# Mutations in a minibinder against a Trichoplax MATH domain-containing protein

Target sequence: MKIDIERLQEELVETKSNLALVNRLSLANGDFIWEVRNFNACLSDARCNLRDSMYSEAFSTGNPGYKLCVRVNLDGVDDRSRNYLSVYVHLMQGEYDNAMKWPFNRRIKISVLDRNPVRGERRNITDILSPQPNITALQRPKEWKSPQGYGFAKFVSISRLSSRYYLAGDILAIRIRVLS

Starting binder: MTAEEIRAEFRRVIENQKKNPSEAQLAQIIIIFDLAEEKLKLYVEEGKITKEEFEEIQEEKERLLKEVQ

Predicted starting complex, target first:
């Protein structure tokens, strides 16, 4: 028992240190990586009809910039998207909203990261979310976090995530890049 | 971060993986190495390092990664 506790404590410290390093290595504002940890447990919770929405910490597209967070649903958002990873971006009320253009009109690149150790064999799952006119989710938020997100109900199937190294270490890594 | 700080972080994360191997930590190292490459490419474009220095860092990264595979 003591050995297991010490090992878990060391692993937690290194995991937090590595996540901080990931954030320092991100290229710029609007480039954000979210590690959804304990994936299998979270998936089990979603499948028990909880349909839990999980939200990332907030991040900014710049200074000045928009404030955003990411939502995932591990077993879809409705019957049609069951067994799919859903990925949405939510606008949040940000300090600079009075200086920003509305509605939000920038493209967003969403990637599930492949952690294959062989660089030439890594293949991320990527799609681009393009803004559309008259979408409520892209309007200036009237609440702390917009209740509606904009994204993909069927970003990728859970069965596909089980291939390659997308769930290596029981972690789903999602990268969001807000494009110019 | 400077390029030298990035190289030091490569050594640190690999030494930690050797000391306490973990699938989760290795998966994070892959992300770290890919992001560092992106940043170092920008450093070459900005003139902060030479292309030769970039290639040396990439070679060191590959050597270090082999130590934990």
């Amino acid at each position: 028992m003591k050995i297991d506790i010490e090992r878990l404590q060391e692993e937690l410290v290194e995991t937090k240190s590595n996540l901080a390093l990931v954030n320092r290595l991100s290229l710029a504002n609007g480039d954000f990586i979210w590690e959804v940890r304990n994936f299998n447990a979270c998936l089990s919770d979603a499948r028990c009809n909880l349909r839990d929405s999980m939200y990332s910490e907030a991040f900014s597209t710049g200074n000045p910039g928009y404030k955003l967070c990411v939502r995932v649903n591990l077993d879809g958002v409705d019957d049609r998207s069951r067994n799919y990873l859903s990925v949405y971006v939510h606008l949040m009320q940000g300090e600079y909203d009075n200086a920003m253009k509305w509605p939000f009109n920038r493209r967003i690149k969403i990637s599930v990261l492949d952690r294959n150790p062989v660089r030439g064999e890594r293949r991320n799952i990527t799609d681009i979310l393009s803004p559309q006119p008259n979408i409520t989710a892209l309007q200036r938020p009237k609440e702390w976090k917009s209740p509606q997100g904009y994204g993909f109900a069927k970003f990728v199937s859970i069965s596909r995530l089980s291939s390659r190294y997308y769930l290596a270490g029981d972690i789903l890594a999602i990268r969001i890049r807000v494009l110019s | 971060m400077t390029a030298e700080e990035i190289r030091a972080e490569f050594r640190r994360v690999i030494e930690n993986q050797k000391k306490n191997p973990s699938e989760a930590q290795l998966a994070q190292i892959i992300i770290i190495f890919d992001l560092a490459e992106e940043k170092l490419k920008l450093y070459v474009e900005e003139g902060k390092i030479t292309k030769e220095e970039f290639e040396e860092i990439q070679e060191e990264k590959e050597r270090l990664l082999k130590e934990v595979q």

All structures and binding outcomes described here are computed predictions, not measurements.

## Round 1: I32F and E62L

Binder Ile32, in helix 2, packs against target Asn18, Leu21, Val22 and Leu25, while Glu62, in helix 3, has no steady contact. The pair is strongly disfavored by the calculation. Phe32 keeps only Leu21 and Leu25, and binder Ala36 loses Leu25, suggesting that the ring fits poorly in this background.

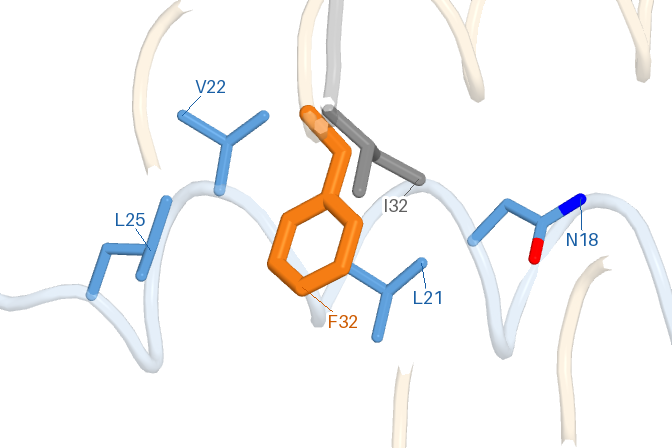
I32F beside target Asn18, Leu21, Val22 and Leu25, with the old side chain gray, the new one orange and target residues blue. In every panel, a dashed line is a polar contact in that particular model; the discussion ignores those that don't recur across predictions.

## Round 2: A24H, I32F and E62L

The same pair is joined by a mutation at binder Ala24, which grazes target Gly169 and Ile171. Predicted affinity falls far below that of the starting design. No reliable pose emerges, so contacts cannot explain the loss.

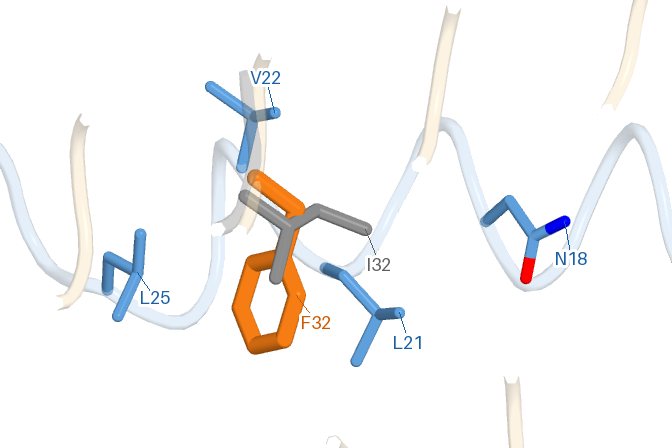
I32F with target Asn18, Leu21, Val22 and Leu25.

## Round 3: A24H and K61M

A24H is now paired with a mutation at binder Lys61, which lies near the like-charged target Arg119. The combination is predicted to strengthen binding and becomes the running best. His24 packs against target Thr15, Arg37 and Ile171 and hydrogen-bonds to Glu35, while Met61 makes no steady contact. Added polar contact and relief from repulsion may both contribute.

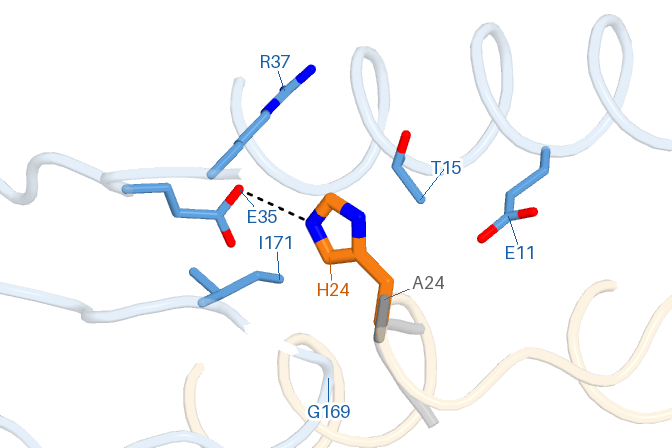
A24H among target Glu11, Thr15, Glu35, Arg37, Gly169 and Ile171.

## Round 4: S22T and I32Y

Binder Ser22, in a loop, hydrogen-bonds to target Glu11, and Ile32 still lies against the target helix. Predicted affinity falls. Thr22 only brushes Glu11, Tyr32 loses target Asn18 and Val22, and binder His24 trades its hydrogen bond to target Glu35 for one to Thr15. Either larger side chain could be shifting the fit.

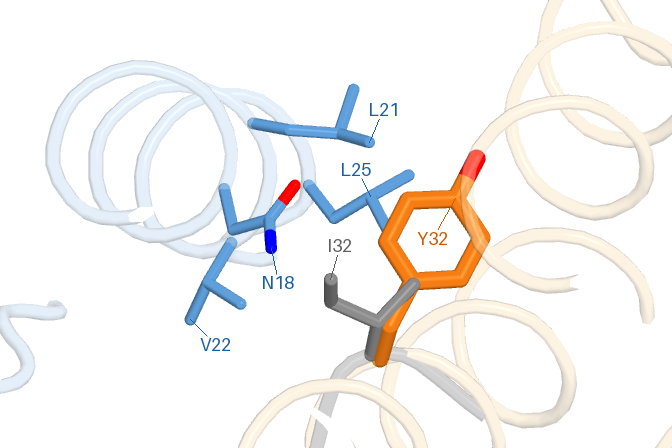
I32Y beside target Asn18, Leu21, Val22 and Leu25.

## Round 5: D34G and E38R

Binder Asp34 and Glu38 form salt bridges with target Arg122 and Arg175, respectively. Replacing both is predicted to be highly deleterious, and the variant has no dependable pose. Plausibly, losing both acids and placing a positive charge near Arg175 spoils the charge match; glycine may also loosen helix 2.

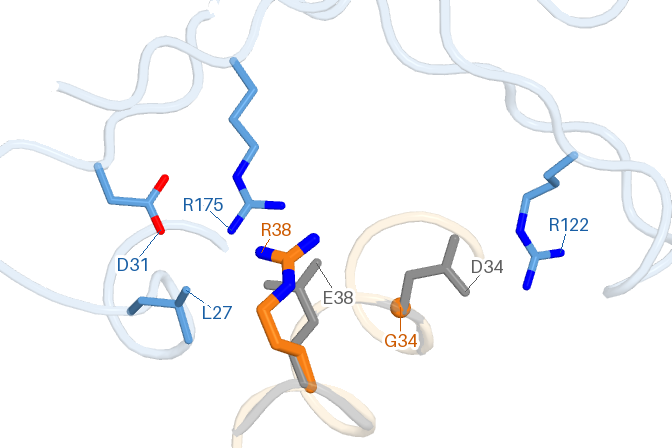
E38R and D34G, overlaid on the earlier design's pose, with target Leu27, Asp31, Arg122 and Arg175.

## Round 6: V13N and I30V

Binder Val13, in helix 1, lightly touches target Asn18 and Leu21, while Ile30 packs against Arg115, Pro117 and Arg122. The calculation disfavors the pair. Val30 retains these partners and adds Asn116, and Asn13 stays peripheral, but binder Ser22 and His24 lose their hydrogen bonds to target Glu11 and Glu35. The cost may lie there, or in asparagine's poor helix propensity.

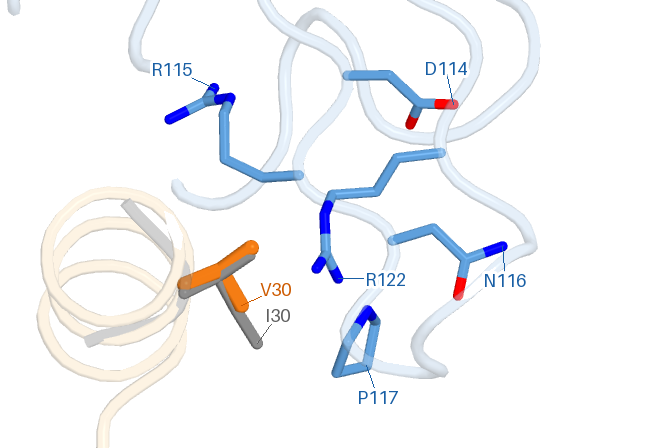
I30V against target Asp114, Arg115, Asn116, Pro117 and Arg122.

## Round 7: M1W and A27Y

Binder Met1 rests on target Leu21 and Arg24, and Ala27 on Arg115 and Ala168. The two aromatic replacements are predicted to weaken binding. Trp1 keeps the same partners and Tyr27 adds target Tyr165 and Gly169, but binder Gln25 loses its hydrogen bond to target Asn18, and binder Gln69 leaves Pro117. The extra bulk may displace neighboring contacts.

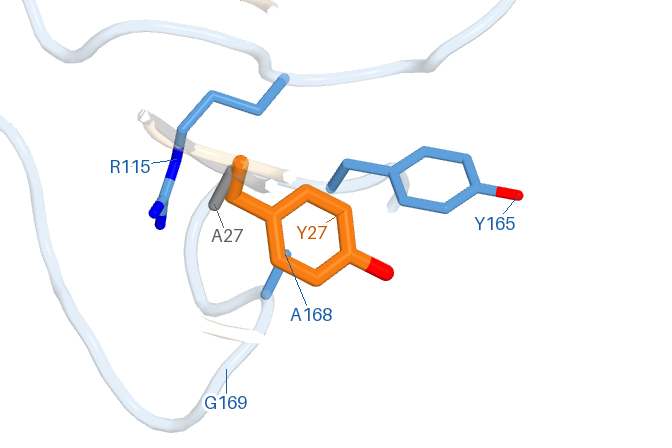
A27Y with target Arg115, Tyr165, Ala168 and Gly169.

## Round 8: N20D, L35I and E62K

Binder Asn20 skims target Arg7 and nearby glutamates, and Leu35 packs on target Val22, Leu25 and Ile33. In the running best, Glu62 forms a salt bridge with target Arg119. Predicted affinity drops sharply. Asp20 gains a salt bridge to Arg7, but Ile35 loses Val22, Lys62 has no steady partner, and binder Ile32 loses Leu25. Poorer hydrophobic packing and a positive charge near Arg119 are both plausible causes.

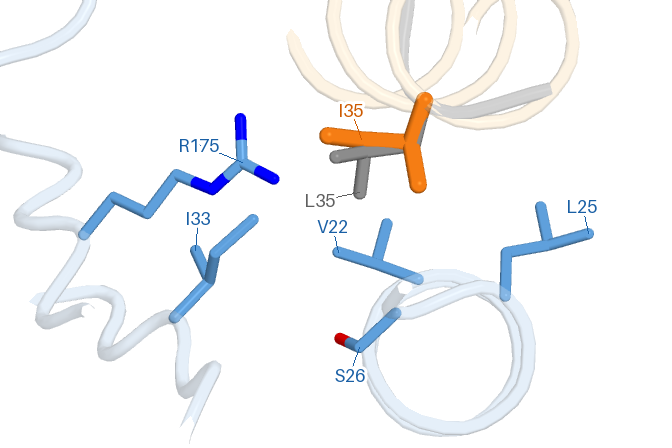
L35I among target Val22, Leu25, Ser26, Ile33 and Arg175.

## Round 9: S22N, E37W and E62W

Binder Ser22 hydrogen-bonds to target Glu11, while Glu37 and Glu62 both pair with target Arg119. This set is strongly disfavored by the calculation. Asn22 and Trp37 still touch their partners but lose the polar interactions, and Trp62 has no steady contact. Binder Asp34 picks up Arg119, which apparently cannot offset these losses and reduced packing along helix 2.

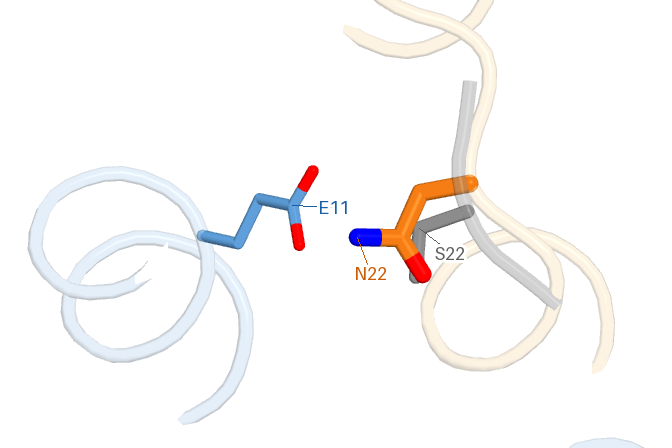
S22N next to target Glu11.

## Round 10: M1F and Q58W

Binder Met1 contacts target Leu21 and Arg24, and Gln58, in helix 3, just reaches Arg119. The mutations are predicted to weaken binding greatly. Phe1 adds target Leu25 and Trp58 packs on Arg119, while binder Ile6 loses Leu25 and binder Gln25 loses its hydrogen bond to target Asn18. The rings may gain contact at their neighbors' expense, though this hardly explains so large a fall.

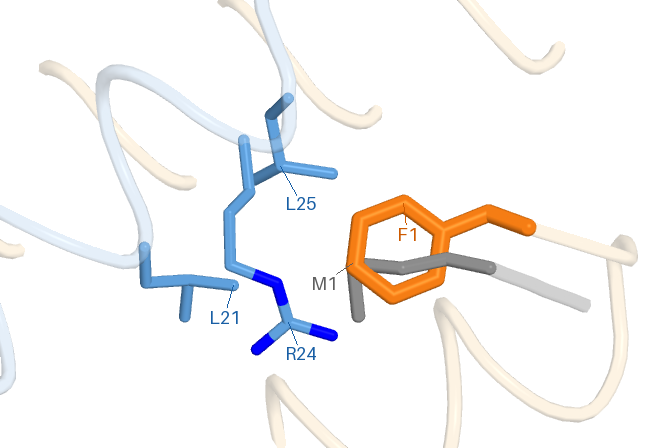
M1F with target Leu21, Arg24 and Leu25.

## Round 11: A27G, Q58M and E62L

Binder Ala27 packs on target Arg115 and Ala168, Gln58 grazes Arg119, and Glu62 forms a salt bridge with that arginine. Predicted affinity rises, and the running best takes all three mutations. Gly27 and Met58 make only faint contact, Leu62 packs on Arg119, and binder His24 gains packing on target Glu35. Glycine may let helix 2 settle closer, and leucine may suit arginine's aliphatic stem, but their effects cannot be separated.

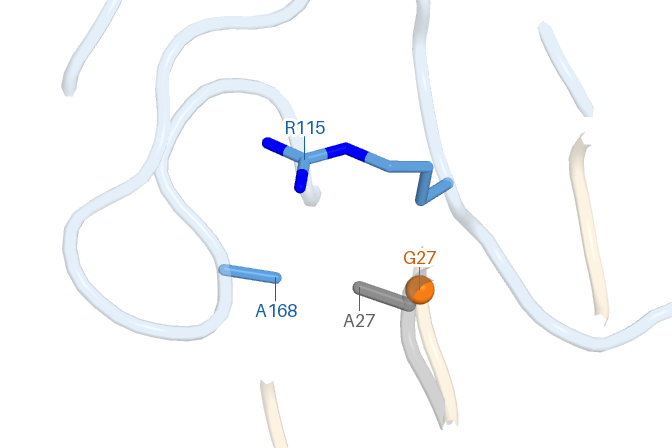
A27G beside target Arg115 and Ala168.

## Round 12: N16E and Q25G

Binder Asn16 packs on target Glu14, and binder Gln25 hydrogen-bonds to Glu14 and Asn18. The pair is predicted to be roughly neutral and is not retained. Glu16 keeps its contact, whereas Gly25 hardly reaches Asn18. The Gln25 hydrogen bonds therefore seem dispensable here, making their loss an unlikely sole cause of earlier declines.

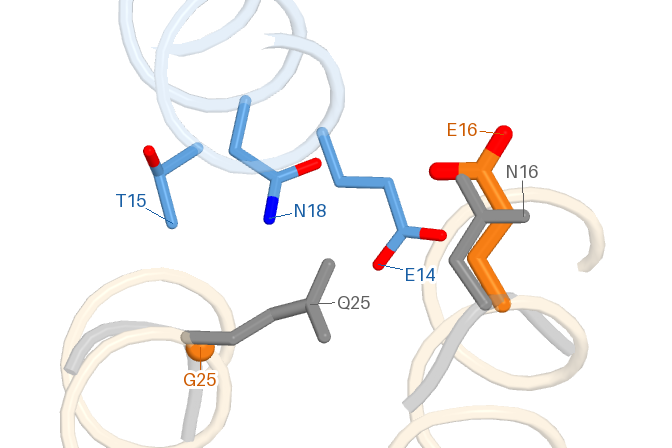
Q25G and N16E with target Glu14, Thr15 and Asn18.

## Round 13: I30V and I32F

Binder Ile30 lies on target Arg115, Pro117 and Arg122, and Ile32 on Asn18, Leu21, Val22 and Leu25. Together the mutations are predicted to be beneficial, and both enter the running best. Val30 adds Asn116, and Phe32 now holds Val22 as well as Leu21 and Leu25. Binder Leu26, Ile31 and Gln69 gain packing on target Pro117, Ile33 and Val118, respectively, although some peripheral hydrogen bonds disappear.

Both mutations appeared earlier in disfavored variants. The smaller residues at binder positions 27 and 30 may now let helix 2 accommodate the ring.

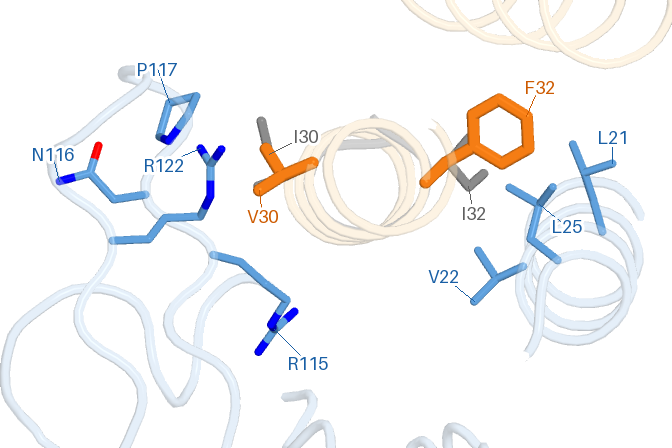
I30V and I32F with target Leu21, Val22, Leu25, Arg115, Asn116, Pro117 and Arg122.

## Round 14: E23S, D34Q and M58W

Binder Glu23 packs on target Ala168 and Gly169 and hydrogen-bonds to the Gly169 backbone. Asp34 pairs with target Arg122, and Met58 brushes Arg119. Predicted affinity falls steeply, with no trustworthy pose to inspect. Losing the Asp34 charge, as in round 5, and adding Trp58, as in round 10, are both possible causes, as is shortening Glu23.

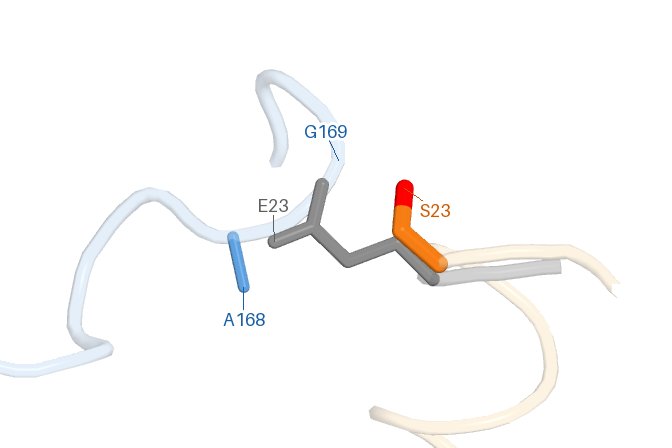
E23S near target Ala168 and Gly169.

## Round 15: R12M and Q69V

Binder Arg12 lightly touches target Ser17, Asn18 and Leu21. The terminal Gln69 packs on target Pro117 and Val118 and hydrogen-bonds to the Pro117 backbone. The calculation heavily disfavors this variant and yields no reliable pose. Valine cannot form a side-chain hydrogen bond, which may matter, but the cause remains unresolved.

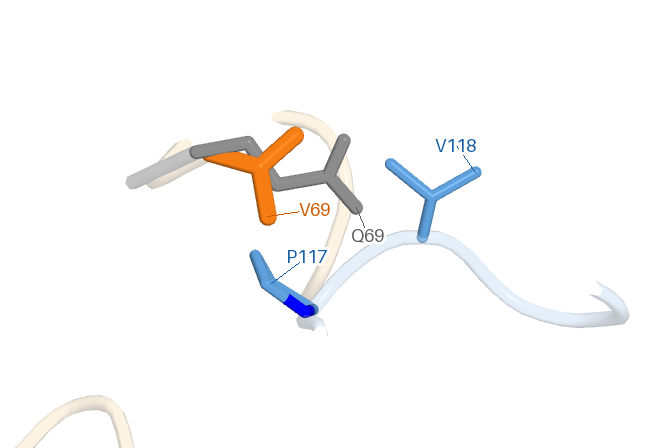
Q69V beside target Pro117 and Val118.

## Round 16: E23D and L62I

Binder Glu23 contacts target Ala168 and Gly169, and Leu62 packs on target Arg119. Predicted affinity is essentially unchanged, so the running best stands. Ile62 preserves the packing, while the shorter Asp23 only grazes Gly169, suggesting that the backbone hydrogen bond from Glu23 is not essential.

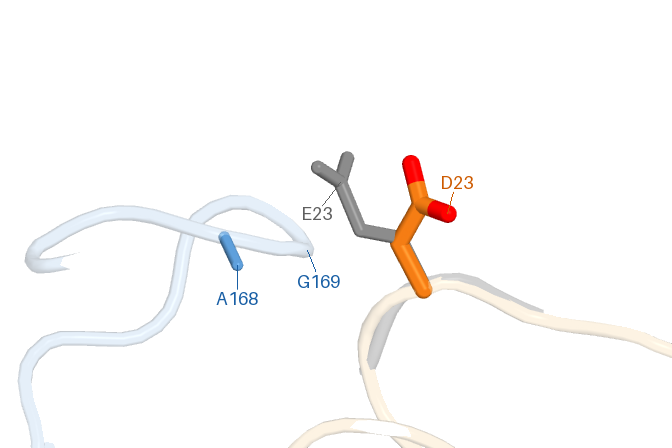
E23D near target Ala168 and Gly169.

## Final design and target preferences

The best design comes from round 13 and carries A24H, A27G, I30V, I32F, Q58M, K61M and E62L. It has a confidently modelled interface and is predicted to bind far more strongly than the starting design.

Final binder: MTAEEIRAEFRRVIENQKKNPSEHQLGQIVIFFDLAEEKLKLYVEEGKITKEEFEEIMEEMLRLLKEVQ

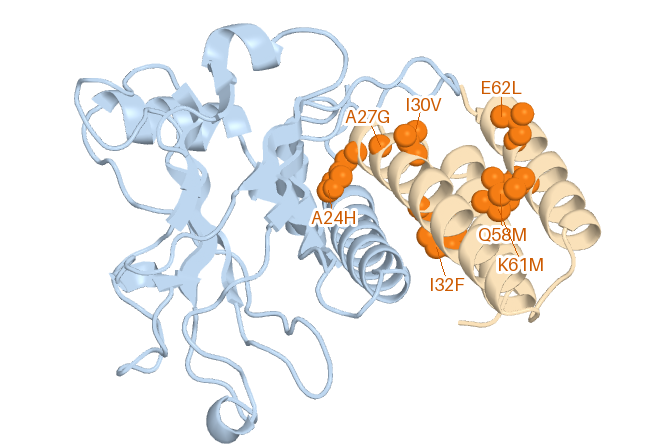
The final complex, with the target pale blue, the binder pale orange and side chains that differ from the start as orange spheres.

The predictions favor an interface carried by binder helix 2. Hydrophobic Ile31, Phe32 and Leu35 cover the target patch around Leu21, Val22 and Leu25, while compact Gly27 and Val30 face the loop containing Arg115 and Pro117. Phenylalanine at position 32 is favored only in the background that includes those small residues.

Polar binder side chains flank this core: Ser22 hydrogen-bonds to target Glu11, His24 and Gln28 to Glu35, and Gln69 to the Pro117 backbone. Acids at binder positions 34, 37 and 38 meet target Arg122, Arg119 and Arg175. Near Arg119, the favored helix 3 carries methionine at 58 and 61, and leucine or isoleucine at 62.

The predictions argue against removing those acids, placing positive charge near the target's arginines, or adding large aromatics at binder positions 1, 27, 37, 58 and 62. Because every mutation was tested in combination, these preferences are inferences that may depend on the surrounding sequence.